# Side-chain changes in a nanobody against citrate lyase acyl carrier protein

Target, bacterial citrate lyase acyl carrier protein: MEERRITKIAKAGSVESNDILIMMSPGEGSLEVEIESVVYKQFGDSIRKVILDTLAEEGIKDAKVIAKDKGALDFTIRARVKTCIKRGIENEL

Starting nanobody: EVQLVESGGGLVQPGRSLTLSCAASGSSIIHAQMGWYRQAPGKQRELVAAIVDEDTYYADSVKGRFTISRDNAKNSIYLQMNSLRPEDTALYYCARHDGPRGSKTYWGQGTQVTVSS

Modelled complex:
């Protein structure tokens, strides 16, 4: 079973209140996740965990991810990461 | 003013179905983070299902039995509850989450679902 790859720059979500903007690009052999969040002090570890868990569930082991969070709930973070992965994978039907 | 009005609760026997509705007013639900929560006597309120855009979330206890949906034209969300069990007995609330980490959350008054064996 082939590992899924991010092959182009993609984004999902927004910088609006209670949303998260996920930007994703091809990696250099590992996962790099950078998080900016208005609630970083309290929720930064939790946000990182949700992002990493979602990437793992989708089979992504190599990507650069930038998250600009405005206080998104966990299900929103999951949703935006999944959408960003879909947009970043070369999957023209 | 954002208002959420739930309806569709009732008393049903185990194994039957109900559909809950939540009509929103005062703001469009397009792109809104919304969910259904429930609270049984003596328990904490728990998230049952949630929706943002096309993405949904379900608690493990309801996966495969409950379906959340949204109708933007009616400014409403729904919860289809199939194969109901006595453990599903609870007051069901519609919620709209605004603000960071849901710091501004709007709640409906709730609709009672009672599943009696």
């Amino acid at each position: 079973m082939e590992e899924r790859r991010i092959t182009k720059i993609a984004k999902a979500g927004s910088v609006e209140s209670n949303d998260i903007l996920i930007m994703m690009s091809p990696g250099e052999g590992s996962l790099e996740v950078e998080i900016e969040s208005v609630v970083y002090k309290q929720f930064g570890d939790s946000i990182r965990k949700v992002i990493l868990d979602t990437l793992a569930e989708e089979g992504i082991k190599d990507a650069k991810v930038i998250a600009k969070d405005k206080g998104a709930l966990d299900f929103t973070i999951r949703a935006r990461v999944k959408t960003c992965i879909k947009r970043g994978i070369e999957n023209e039907l | 003013e954002v208002q959420l009005v739930e309806s569709g609760g009732g008393l049903v026997q185990p194994g039957r179905s109900l559909t809950l509705s939540c009509a929103a007013s005062g703001s469009s639900i397009i792109h809104a983070q919304m969910g259904w929560y429930r609270q049984a006597p003596g328990k904490q309120r728990e998230l049952v299902a949630a929706i943002v855009d096309e993405d949904t979330y379900y608690a493990d206890s309801v996966k495969g039995r409950f379906t959340i949906s949204r109708d933007n034209a009616k400014n409403s969300i729904y919860l289809q509850m199939n194969s109901l069990r006595p453990e599903d007995t609870a007051l069901y609330y519609c919620a709209r989450h605004d603000g960071p980490r849901g710091s501004k959350t709007y709640w409906g008054q709730g609709t009672q679902v009672t599943v009696s064996s």

The site combines hydrophobic target residues, including F43, L73 and F75, with polar N18 and T76 and charged D74 and R80. Numbering is sequential along each chain and follows no antibody scheme. All structures and outcomes here are computed predictions, and none comes from an experiment. Each variant changes the binder and is compared with its parent, the best design so far.

## CDR3 and CDR2 around target N18 and F75

D98E lengthens a CDR3 side chain that only grazes target N18. Benchmarked against the parent, the variant ranks higher for predicted binding and is carried forward. E98 makes the same marginal contact, which leaves the gain unexplained.

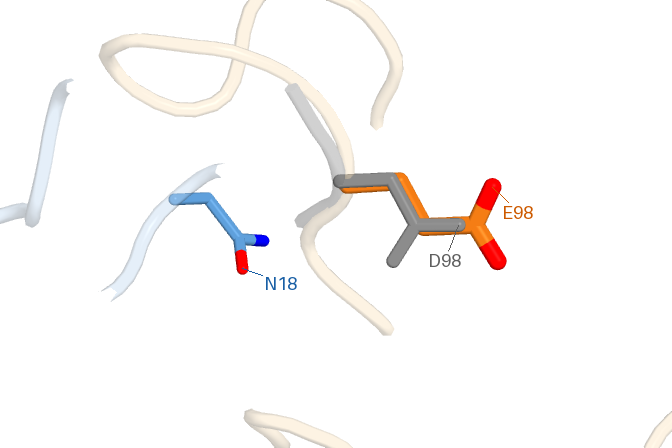
D98E beside target N18, with the old side chain gray, the new one orange and the target blue. Only one of the repeated predictions is pictured each time, with dashes for its possible hydrogen bonds; the discussion ignores those that don't recur across predictions.

A50Y+G99T alters A50 in CDR2, which rests on target F75, and G99 in CDR3, which skims target S17, N18 and G71. The pair is likely a large setback. No reliable binding pose emerges. Crowding is plausible, but neither change can be singled out.

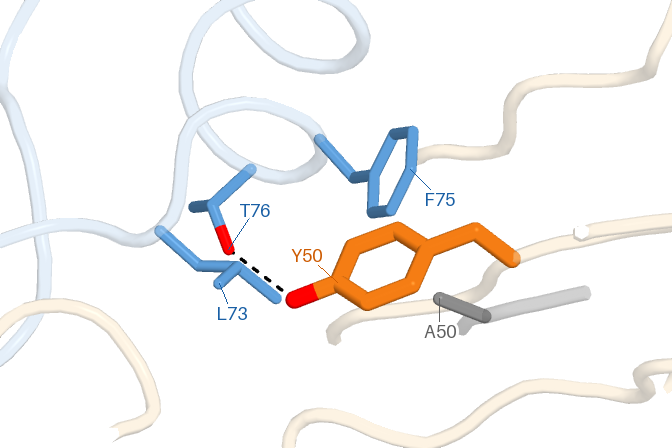
A50Y with target L73, F75 and T76.

G99I+G102V replaces the same G99 together with G102, which lightly touches target G71 and L73. The result is predicted to bind far more loosely than the parent. It has no dependable pose, perhaps because branched side chains restrict a loop shape that glycine allows.

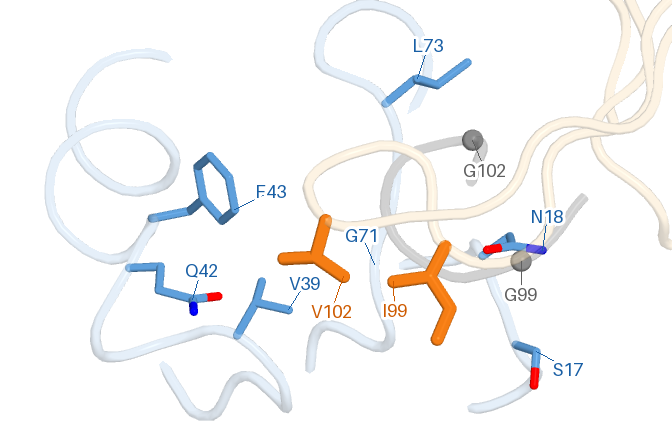
G99I+G102V with target residues including S17, N18, G71 and L73.

V52D puts an acid at a CDR2 position in slight contact with target T76 and R80. Predicted affinity is far lower than the parent's. The complex cannot be modelled with confidence. Removing water from the carboxylate may cost more than the nearby arginine repays.

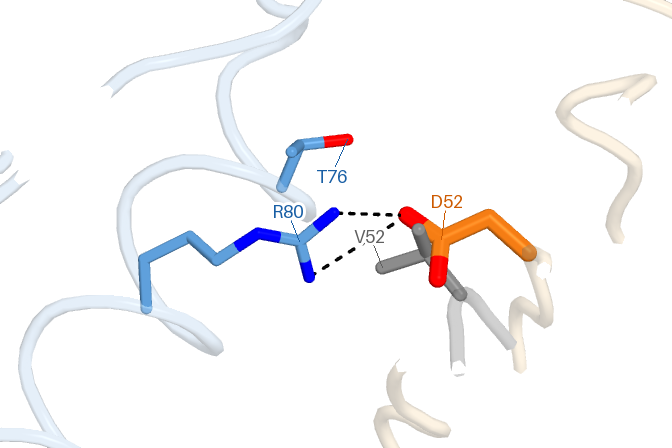
V52D with target T76 and R80.

## CDR2 along the target helix

Y57D replaces a ring that lies against target F75. The variant ranks higher for predicted binding and becomes the parent. D57 keeps contact with F75, packs against target R78 and forms salt bridges with R78 and K82, so charge pairing probably explains the gain. Elsewhere, binder V52 settles against target T76, while binder Q33 and H97 give up hydrogen bonds to target N18 and Q33 gains one to the target L73 backbone.

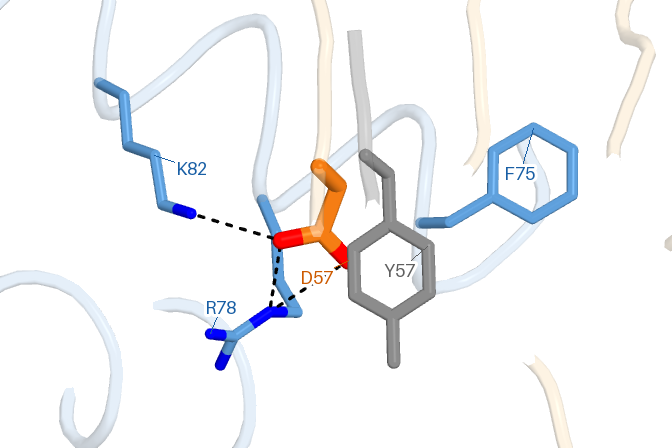
Y57D with target F75, R78 and K82.

V52E substitutes a longer acid for the valine, now packed against target T76 and R80. It is likely a major setback. As with aspartate, no credible pose results, suggesting that extra reach does not make an acid fit here.

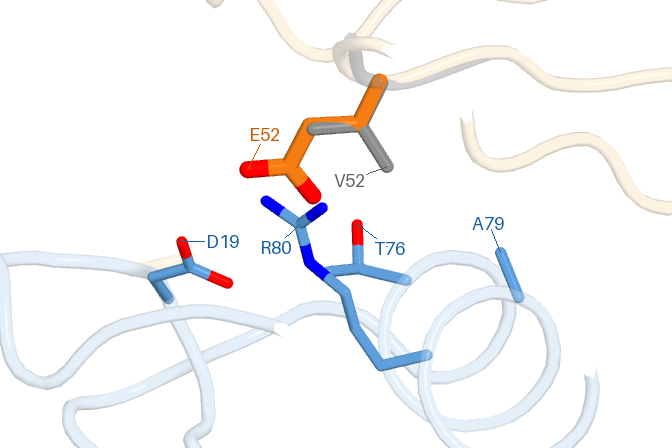
V52E, laid onto the earlier design's pose, with target D19, T76, A79 and R80.

T56Y enlarges a residue at the fringe of target A79 and K82. The resulting binder is expected to be looser than the parent. Y56 remains peripheral, while binder Q33 shifts its packing from target L73 to T76 and binder V52 loses T76. The ring may disturb its neighbours without adding useful contact.

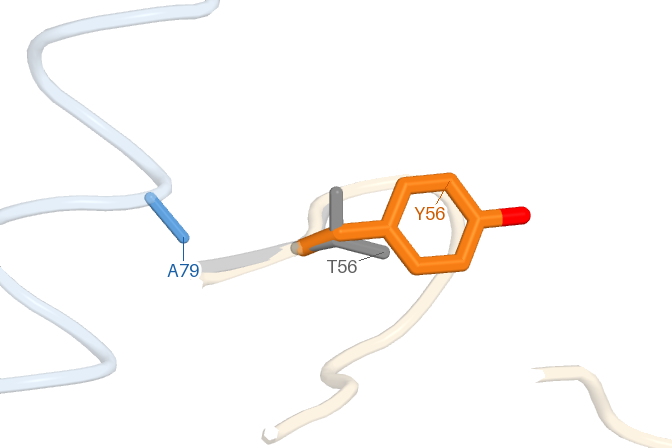
T56Y with target A79.

A50E+D53Y changes both the alanine on target F75 and the aspartate that forms a salt bridge with target R80. Computed affinity falls far below the parent's. The binder has no reliable placement. A charge against the ring, loss of the salt bridge, or both could be responsible.

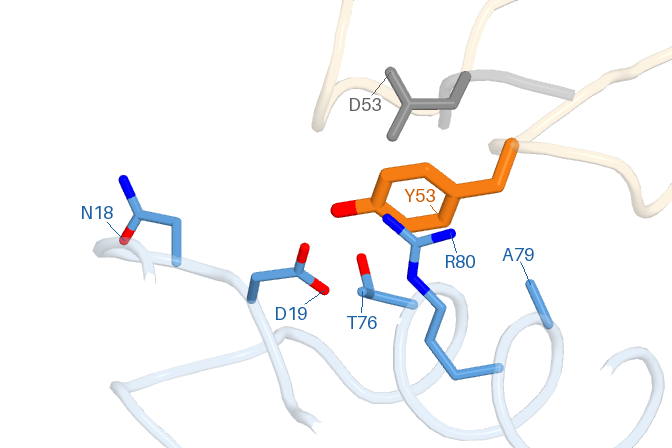
D53Y with target N18, D19, T76, A79 and R80.

D53S alone removes the charge paired with target R80. Against the parent, it ranks lower for predicted binding. S53 hydrogen-bonds to R80, and binder Q33 moves from target L73 toward N18. A neutral hydroxyl appears to be an incomplete substitute for the carboxylate.

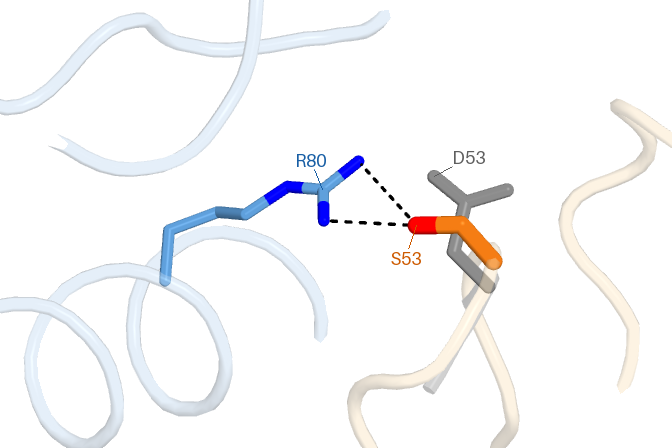
D53S with target R80.

## CDR3 at the target's G71–L73 loop, with the edge of CDR2

R101P replaces an arginine that lies against target V39, F43 and G71, hydrogen-bonds to the G71 and A72 backbones and forms a salt bridge with D74. The change is likely a severe setback. P101 only packs against target L73, and binder Q33 loses its hydrogen bonds to the target backbone. Proline lacks both the charge and the backbone NH, which probably accounts for much of the loss.

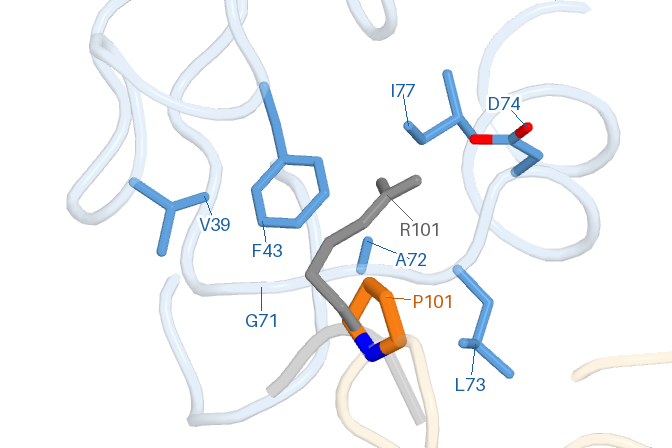
R101P with target residues including F43, G71, A72, L73 and D74.

T56I+H97V alters T56, which brushes target A79 and K82, and H97, which sits on target L73 and F75. The binder is predicted to be looser than the parent. I56 stays marginal, while V97 keeps the histidine's partners and adds a backbone hydrogen bond to target N18. As in T56Y, binder Q33 loses target L73 and binder V52 loses T76. This hints at a cost of replacing T56, although the changes are not separated.

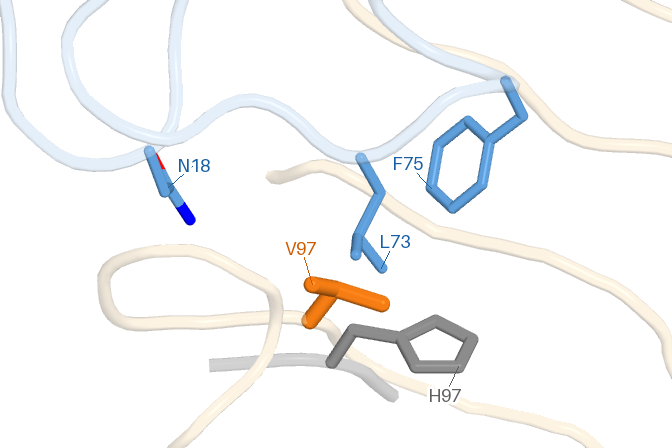
H97V with target N18, L73 and F75.

H97F+T105A changes the same histidine on target L73 and F75, plus a threonine with no lasting target contact. Predicted affinity is higher, and both changes are carried forward. F97 meets the same target residues, A105 makes no steady contact, and binder D57 leaves target F75. A more hydrophobic ring may suit this patch, but an indirect contribution from T105A is also possible.

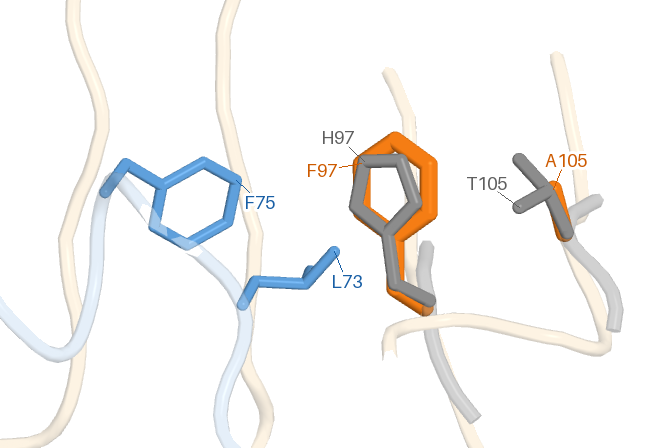
H97F+T105A with target L73 and F75.

Y58K+R101G alters Y58, which scarcely reaches target K82, and the arginine engaging target F43, G71, A72 and D74. The variant ranks far below the parent for predicted binding. K58 stays peripheral, and G101 retains only the backbone hydrogen bond to target G71. Together with R101P, this suggests that the arginine side chain matters, though a lysine near target K82 may add repulsion.

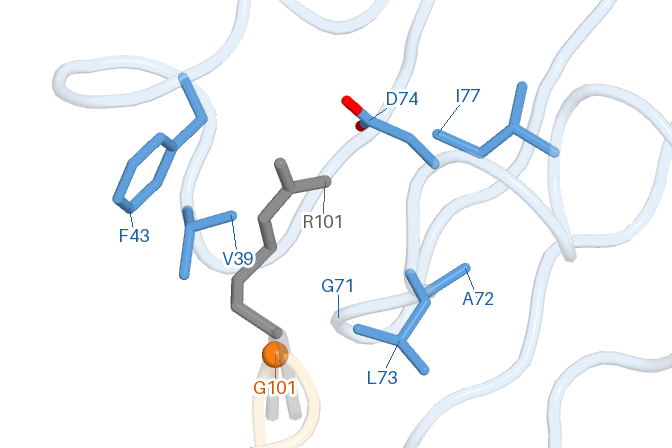
R101G with target residues including F43, G71, A72 and D74.

F97Y adds a hydroxyl to the ring on target L73 and F75. It is likely a wash, and the parent keeps F97. Y97 packs against the same residues, so the hydroxyl seems tolerated without being useful.

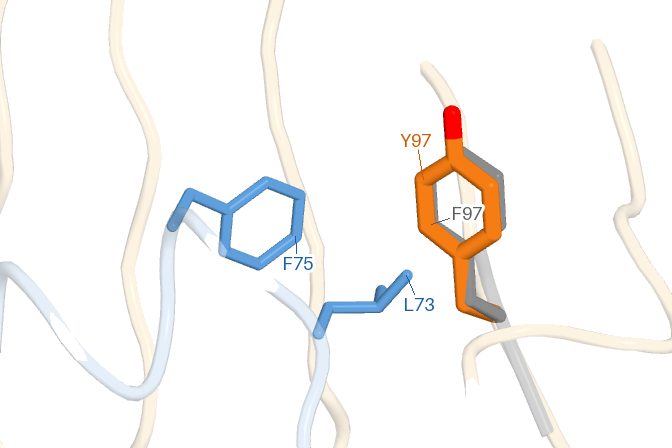
F97Y with target L73 and F75.

G99F puts a ring where glycine grazes target N18 and G71. The resulting binder is modelled as looser than the parent. F99 remains just as marginal, and binder D57 regains target F75. These contacts do not explain the decline, which may reflect strain in the loop.

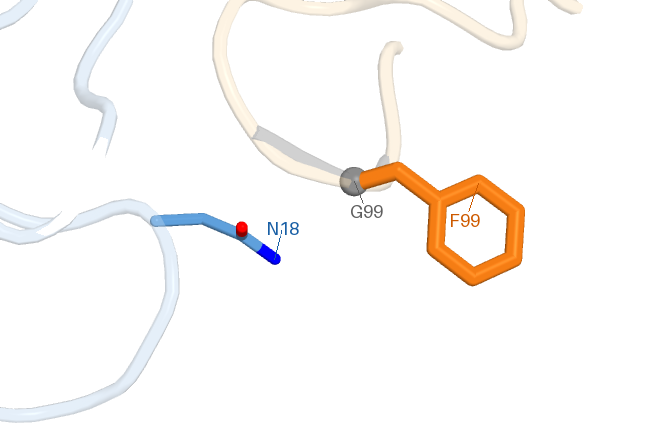
G99F with target N18.

## CDR2 over target F75 and T76

V52Y exchanges the valine against target T76 and R80 for an aromatic residue. Expected affinity is far lower than the parent's. No trustworthy pose is found. With both acids also faring badly, the position appears to need a compact, nonpolar side chain.

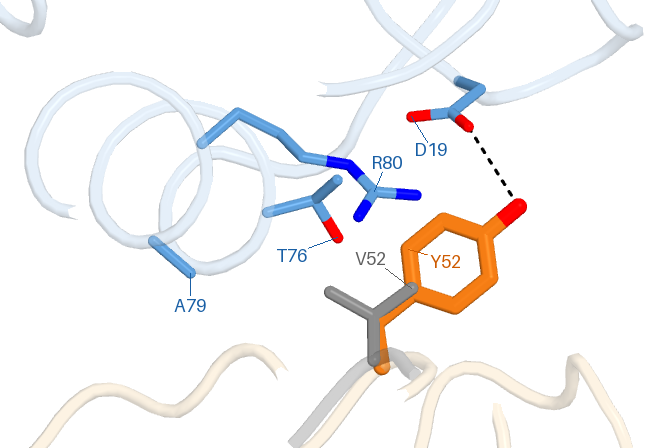
V52Y with target D19, T76, A79 and R80.

A50R replaces the methyl group on target F75 with a long, basic side chain. Benchmarked against the parent, it ranks far lower for predicted binding. Its placement is uncertain, as in the paired variants carrying tyrosine or glutamate here. Limited room beside F75 would fit all three results.

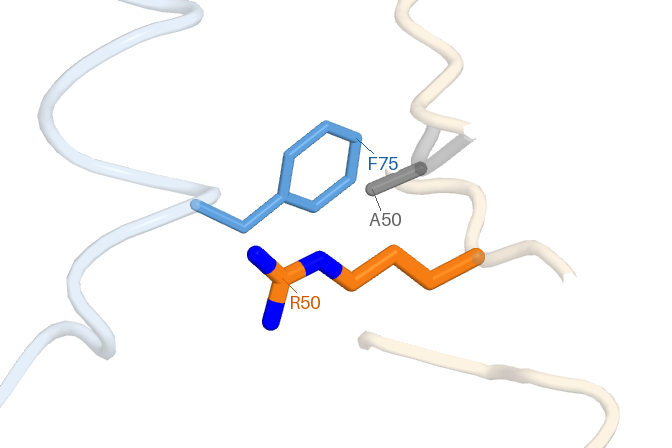
A50R with target F75.

## The whole interface

The best design carries D98E+Y57D+H97F+T105A. It ranks far above the starting nanobody for predicted binding, and its interface is modelled with confidence.

Final sequence: EVQLVESGGGLVQPGRSLTLSCAASGSSIIHAQMGWYRQAPGKQRELVAAIVDEDTDYADSVKGRFTISRDNAKNSIYLQMNSLRPEDTALYYCARFEGPRGSKAYWGQGTQVTVSS

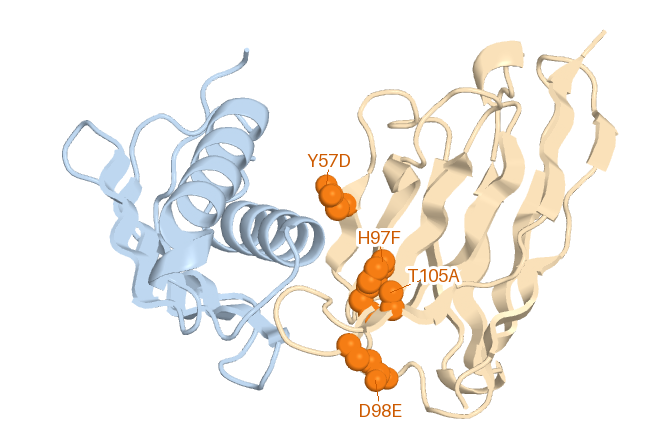
The final complex, with the target pale blue, the binder pale orange and side chains that differ from the start as orange spheres.

The predictions favor an acidic CDR2 facing the basic side of the target helix. Binder D53 and D55 pair with target R80, and binder D57 pairs with R78 and K82. In CDR3 they favor arginine at 101, which pairs with target D74, lies against F43 and hydrogen-bonds to the G71 and A72 backbones.

Between these charged contacts, the preference is for closely fitting side chains: alanine at binder position 50 on target F75, valine at 52 on target T76 and R80, and phenylalanine or tyrosine at 97 on target L73 and F75. The gain at 97 is seen only together with T105A. Binder Q33 supplies hydrogen bonds and framework L47 adds packing on target F75, although these, like D55, are never varied. Glutamate is favored over aspartate at 98 for no evident structural reason.

The predictions disfavor bulk or charge at binder positions 50 and 52, loss of the charge at 53 or 101, and larger residues at 56 or 99. A nearby target arginine is not enough to justify an acid: aspartate is favored at 57, where it forms salt bridges, but strongly disfavored at 52.